# Lecture Notes: A Minibinder Against a DndE Family Protein

The most distinctive feature of this site is a tryptophan near the end of the target's chain, a broad aromatic surface on a helix lined with greasy neighbors. The target is a DndE family protein from Bacillaceae, a family associated with phosphorothioate modification of DNA. The binder is a 79-residue helical minibinder.

Everything here was computed, not measured: a structure prediction model supplied the complexes, and each effect came from comparing how it rated their interfaces.

Target sequence: MARIKLSKQGFTYLSVIMAELGMELGEGKKNERPDALRIAFAKGLTADSLPDENEKKDWSDFEAPTTAIAKENNLLLFKHLMINRLGKKIPDEEIEKYISLFIDHGLKVMYQEIQNLTHMDNYIIYLWEKHANMIK

Starting binder sequence: MNFFEYLAYKQFEFLAIAISDDEEALEEKEKELKEALEKYSSSDEIKFVIESPEEAEKIIKAYVDFIKDIAKPLKKRLQ

A model of the two together, with the target as the first chain:
Amino acid sequence: MARIKLSKQGFTYLSVIMAELGMELGEGKKNERPDALRIAFAKGLTADSLPDENEKKDWSDFEAPTTAIAKENNLLLFKHLMINRLGKKIPDEEIEKYISLFIDHGLKVMYQEIQNLTHMDNYIIYLWEKHANMIK
Amino acid sequence: MNFFEYLAYKQFEFLAIAISDDEEALEEKEKELKEALEKYSSSDEIKFVIESPEEAEKIIKAYVDFIKDIAKPLKKRLQ
């Protein structure tokens, strides 16, 4: 069974990001970590930079089932989004590897945005204003 | 631009509308997705594989559902 993994740095960023989003960690029904990982995937996919495929040797112990982040129909969607973002095909057995890579990248991007917040900014309001103001 | 590049390009715009809880705007965006599929399905940059109308419908639904899943916890915090 393929699993989603995060670098140690990515897992640390996830904790900061969840705190800034007010997301809860709990057993079962209250665990909002998958929500944060989905947001991170979306952020990683649309970042100006691509994830560095050459390198994460410092994996954390964190693992999540792929279905916690991507429902079955979403895997086909995510595959095509990543293929087109990277400009190359992805073998089916590597799909979860690339999902993990984009999530880890998104966590980095989100952390950088949080570190650049000034004074009274709220990260959720930042996300809303940044992306709502791009509607045309 | 192909359809999947369009979906990536538009995801946060769609997300902002999903967070706003404006059902009318969401319906307009779903209509735009179906129009975009037609408009961008002839791109030849990367092989575009939607093999049937049923598959196209599944992809659009999966995209809308994914955006709504992201929007839900954010809406909770904005209220």

The tryptophan is Trp128 of the target, with Ile124 and His131 close by on the same stretch of helix. Elsewhere the site offers the target's Ala42, Thr46, Leu76, Leu77, Phe78, Leu81 and Ile83, all suited to nonpolar partners. Charge gathers at the edges: acidic Glu32 and Asp35, basic Arg38, Lys71, Lys88 and Lys89. The starting binder covered this surface with helix 1, helix 3 and the loop before helix 3. In each section below, a variant is compared with the parent, the best design up to that point.

## 1. I19L

The complex between the target and the I19L variant was predicted to bind about as tightly as the parent, which was kept. Residue 19 sits on the binder's helix 1, where Ile19 rested against the target's Trp128. Leu19 rested there too. The two side chains are equally greasy and nearly equal in size, which probably explains the even result.

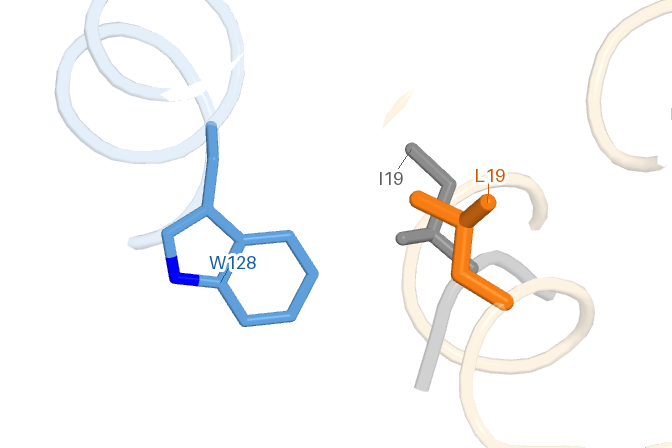
Close-up of I19L, with the old side chain in gray, the new one in orange and the target's Trp128 in blue. These views use one predicted model apiece and draw its polar contacts as dashes; a bond that most other predictions lack is treated as absent in the text.

## 2. E55L

With E55L, affinity for the target was expected to stay about where it was, so the parent remained. Residue 55 lies on the binder's helix 3. Glu55 already lay against the target's Leu76 through the carbon portion of its side chain, and Leu55 kept that contact. The binder's Leu74 also picked up the target's Ile124, while its Phe4 let go of Leu81. A greasier residue beside a leucine looks attractive on paper, but here it seems to have replaced one adequate contact with another.

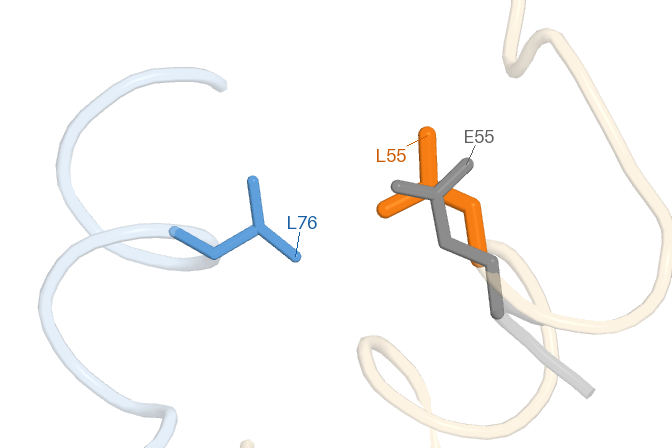
Close-up of E55L beside the target's Leu76.

## 3. E13M

According to the prediction, E13M made the binder neither better nor worse at holding the target, and the parent stood. Residue 13 is on the binder's helix 1, near the end of the target's chain. Glu13 only grazed the target's Ile135, whereas Met13 settled against it. The binder's Phe48 also reached the target's Ile83. Nonpolar contact was gained without a predicted benefit, perhaps because this edge of the site contributes little.

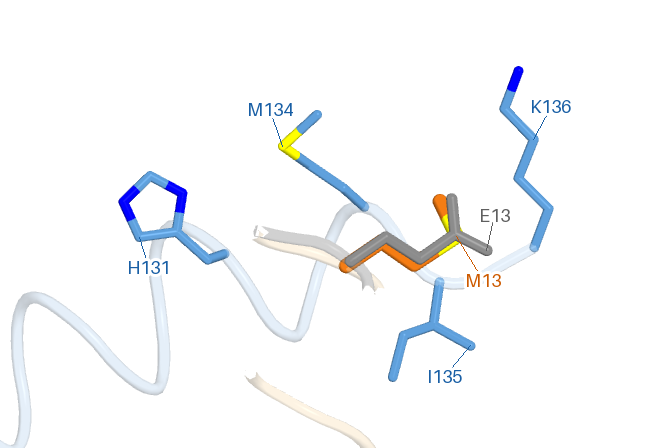
Close-up of E13M, with the target's His131, Met134, Ile135 and Lys136.

## 4. Y63D + P73E

The Y63D + P73E variant was evaluated for its effect on binding, and the predicted call was unfavorable, so the parent was retained. Both mutations fall on the binder's helix 3. Tyr63 had lain against the target's Leu77; Asp63 still touched it, but with a small, charged side chain. Pro73 had nestled against the target's Met23 and Asp35. Glu73 lost Met23 and sat near Glu32 and Asp35, both acidic like itself. Repulsion between like charges is a plausible reason, but the mutations were made together and the blame cannot be divided.

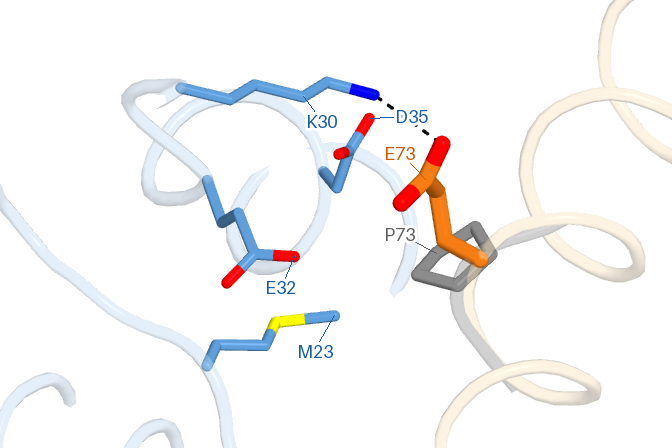
Close-up of P73E, with the target's Met23, Lys30, Glu32 and Asp35.

## 5. I59P + L74M

The complex between the target and the I59P + L74M variant was predicted to bind less tightly than the parent, which was kept. Both residues are on the binder's helix 3. Ile59 had rested on the target's Leu76; Pro59 merely brushed Leu77, and the neighboring Glu55 lost Leu76 as well. Met74, by contrast, held the target's Ile39 and added Ile124 and Leu127. Proline tends to disturb a helix, which may be why contacts thinned around position 59, though this pair alone cannot settle the matter.

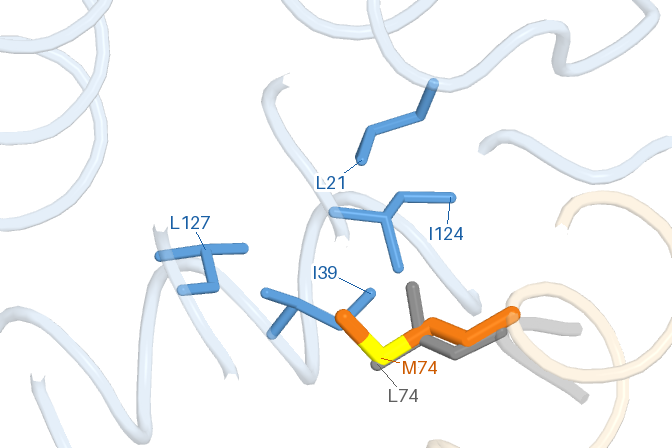
Close-up of L74M, with the target's Leu21, Ile39, Ile124 and Leu127.

## 6. L78M

With L78M, affinity was expected to hold about level, and the parent did not change. Residue 78 is near the end of the binder's helix 3. Leu78 touched the target's Ile124; the longer Met78 touched both Ile124 and Trp128. The binder's Phe48 also met the target's Ile83. Both side chains are nonpolar, so the greasy character of the contact was preserved, and the extra reach appears to have added little.

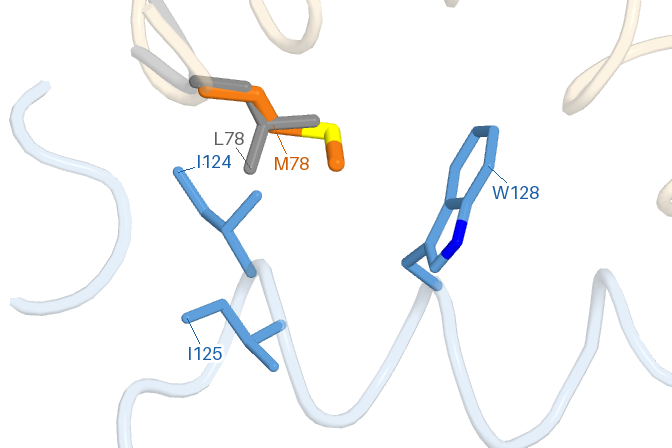
Close-up of L78M, with the target's Ile124, Ile125 and Trp128.

## 7. K76N

According to the prediction, K76N left the binder about as good at holding the target as before, so the parent stayed. On the binder's helix 3, Lys76 had formed a salt bridge with the target's Glu32. Asn76, shorter and uncharged, made no steady contact with the target. The binder's Phe48 gained Ile83 in the same model. The likely inference is that this salt bridge was worth little to the predicted interface.

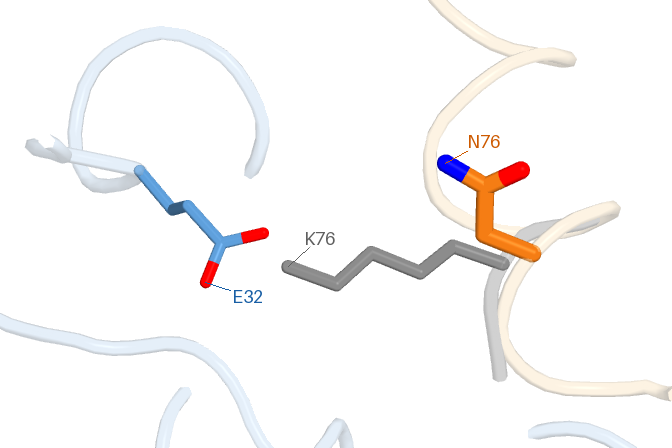
Close-up of K76N near the target's Glu32.

## 8. I59K + F66Y

The I59K + F66Y variant was evaluated for its effect on binding, and the predicted call was strongly unfavorable: it fell far below the parent, which was retained. Both positions are on the binder's helix 3. In the parent, Ile59 rested on the target's Leu76, and Phe66 on Arg38 and Phe78. The variant's complex was modelled too uncertainly for its new contacts to be trusted. A charged lysine is a poor match for a leucine surface, which may be part of the reason, but this pair does not separate the two changes.

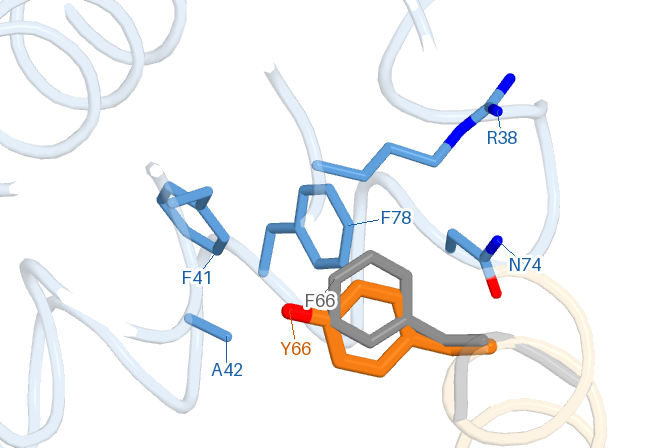
Close-up of F66Y from the I59K + F66Y variant, with the target's Arg38, Phe41, Ala42, Asn74 and Phe78.

## 9. F66Y

The complex between the target and the F66Y variant was predicted to bind about as tightly as the parent, which was kept. Tyr66 held on to the target's Phe78, gained Leu77 and a hydrogen bond from its side chain to the backbone of Ala42, and gave up Arg38. Elsewhere, the binder's Phe4 lost Leu81. Tyrosine keeps the aromatic ring of phenylalanine, which probably accounts for the tolerance. Since this mutation alone was harmless in the model, suspicion for the previous variant's collapse shifts to Lys59.

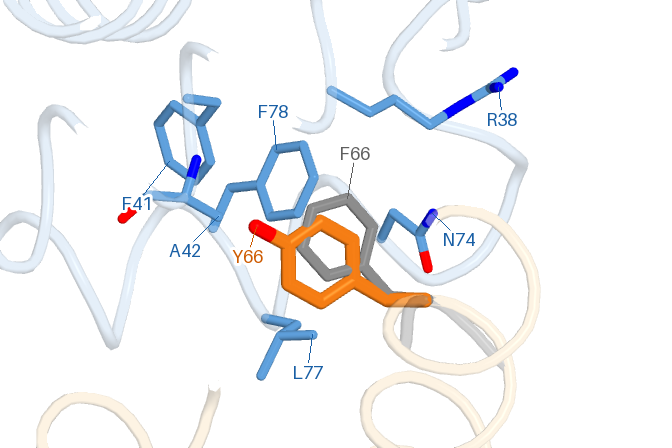
Close-up of F66Y, with the target's Arg38, Phe41, Ala42, Asn74, Leu77 and Phe78.

## 10. L74M

With L74M, affinity for the target was expected to stay much the same, and the parent remained. Leu74, on the binder's helix 3, had rested on the target's Ile39. Met74 instead met Ile124 and Leu127. One nonpolar side chain exchanged one set of nonpolar neighbors for another, a fair explanation for the even result. It also suggests that Pro59 was the more likely culprit in the earlier I59P + L74M pair.

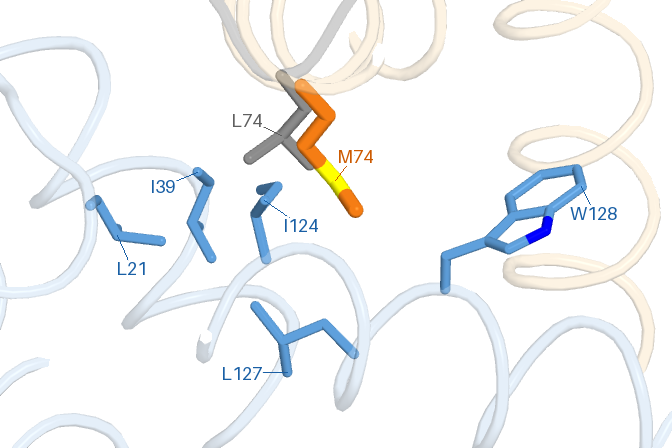
Close-up of L74M, with the target's Leu21, Ile39, Ile124, Leu127 and Trp128.

## 11. F66L + I70W

According to the prediction, F66L + I70W made the binder worse at holding the target, so the parent stood. These residues are neighbors on the binder's helix 3. Leu66 kept the target's Phe78 but lost Arg38. Trp70 kept Ile39 and gained Ala42, but also lost Arg38. Nearby, the binder's Asp69 lost its salt bridge with the target's Lys71. The bulk of tryptophan may have disturbed the local fit, or the loss of the aromatic ring at 66 may have mattered; the two were not tested apart.

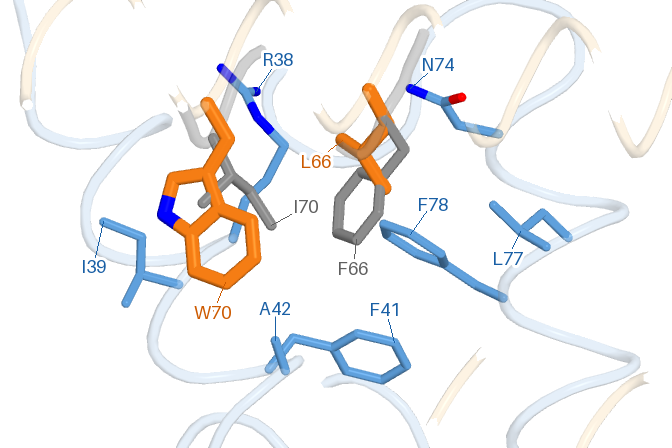
Close-up of F66L + I70W, with the target's Arg38, Ile39, Phe41, Ala42, Asn74, Leu77 and Phe78.

## 12. V49T

V49T was evaluated for its effect on binding, and the predicted call was neutral; the parent was retained. Residue 49 is in the binder's loop before helix 3. Val49 came only marginally near the target's His80, and Thr49 did the same. The binder's Lys47 gained a contact with Gly87 of the target. Valine and threonine are similar in size, and a side chain with so little contact probably has little to lose.

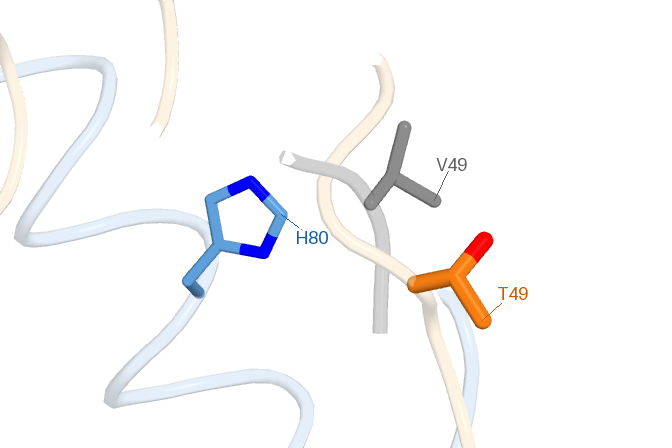
Close-up of V49T near the target's His80.

## 13. Q11M

The complex between the target and the Q11M variant was predicted to bind more tightly than the parent, so Q11M was carried forward as the new parent. Residue 11 is on the binder's helix 1. Gln11 had lain against the target's Ala42 and Thr46, with a side-chain hydrogen bond to the backbone of Ala42. Met11 gave up that bond but kept both packing contacts, and the binder's Leu74 now reached Ile124. A nonpolar side chain probably suits this close-packed spot better than a polar one.

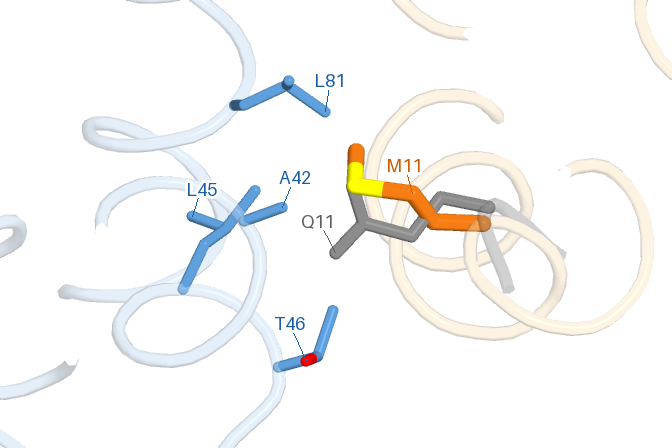
Close-up of Q11M, with the target's Ala42, Leu45, Thr46 and Leu81.

## 14. I46E + F48N

With I46E + F48N, affinity for the target was predicted to increase, and the double mutant became the parent. Both residues are in the binder's loop before helix 3, and neither had a steady contact with the target in the previous parent. Glu46 came only loosely near the target's Lys89. Asn48 made far more of its place: hydrogen bonds to both the backbone and the side chain of His80, plus packing on His80 and Ile83. A polar side chain probably suits His80, though the gain belongs to the pair as tested.

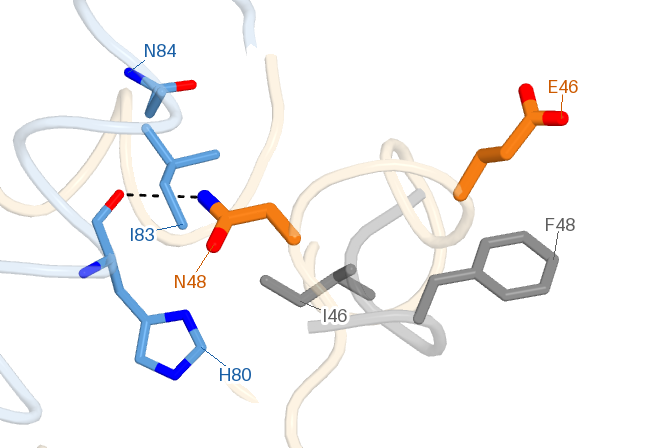
Close-up of I46E + F48N, with the old binder laid onto the new pose and the target's His80, Ile83 and Asn84.

## 15. A16G

According to the prediction, A16G made the binder about equally good at holding the target, and the parent was unchanged. On the binder's helix 1, Ala16 came only slightly near the target's Trp128. Gly16 was just as loosely placed, near Trp128 and Met134. The change removes very little side chain from a spot with little contact, which fits the flat result.

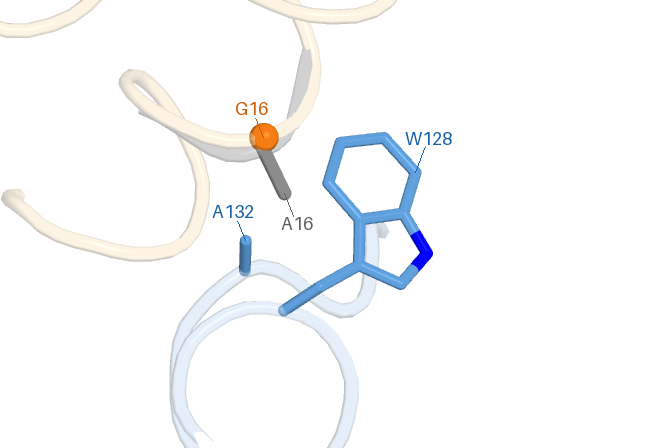
Close-up of A16G, with the target's Trp128 and Ala132.

## 16. E55D

E55D was evaluated for its effect on binding, and the predicted call was neutral, leaving the parent in place. Asp55, on the binder's helix 3, stayed against the target's Leu76 just as Glu55 had. Leucine had given the same even result here, so position 55 seems undemanding about both charge and length.

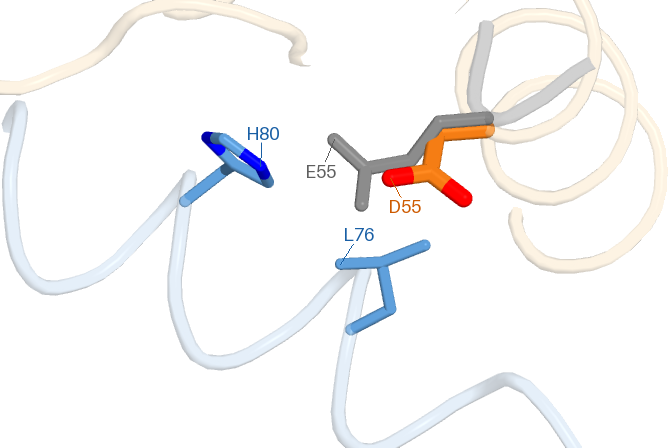
Close-up of E55D, with the target's Leu76 and His80.

## 17. V49K

The complex between the target and the V49K variant was predicted to bind more tightly than the parent, and V49K was carried forward. In the loop before helix 3, Lys49 stayed as marginal to the target's His80 as Val49 had been. The contacts therefore do not explain the gain, and any reason offered would be a guess.

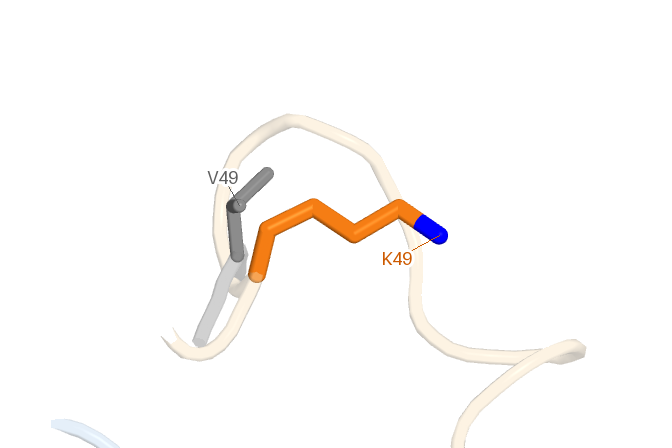
Close-up of V49K, where no target residue is close enough to be drawn.

## The best design

The best design carries Q11M, I46E, F48N and V49K together, and it was predicted to be far better than the starting binder.

Final binder sequence: MNFFEYLAYKMFEFLAIAISDDEEALEEKEKELKEALEKYSSSDEEKNKIESPEEAEKIIKAYVDFIKDIAKPLKKRLQ

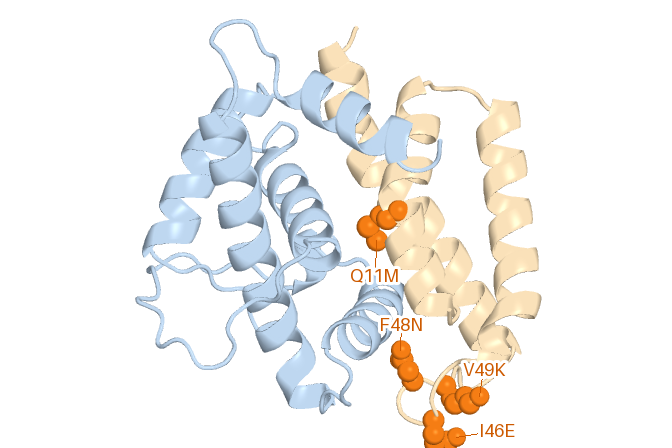
The whole final complex, with the target in pale blue, the binder in pale orange and the side chains that differ from the start shown as orange spheres.

## What this target wants from a binder

The predictions favor a nonpolar core along the binder's helices 1 and 3. Position 11 gained from methionine against the target's Ala42 and Thr46. Position 59 appears to need a greasy, helix-friendly residue such as isoleucine against Leu76: both variants that replaced it, with proline or lysine, fared worse, while their partner mutations were neutral alone. Positions 19, 74 and 78 accepted either of the nonpolar side chains tried. Position 66 accepted phenylalanine or tyrosine; leucine there was tried only alongside Trp70, and that pair lost ground.

In the loop, the predictions favor asparagine at 48, where it can hydrogen-bond to His80, together with glutamate at 46, although the two were never separated. Lysine at 49 is also favored, for reasons the contacts do not reveal.

What to avoid is more acid near the target's Glu32 and Asp35, with the caution that Glu73 was tested only with Asp63. Nor should every new contact be expected to pay: positions 13 and 55 took on greasy side chains without predicted gain, and position 76 lost a salt bridge without predicted cost. The predictions reward fit at particular positions more than a longer tally of contacts.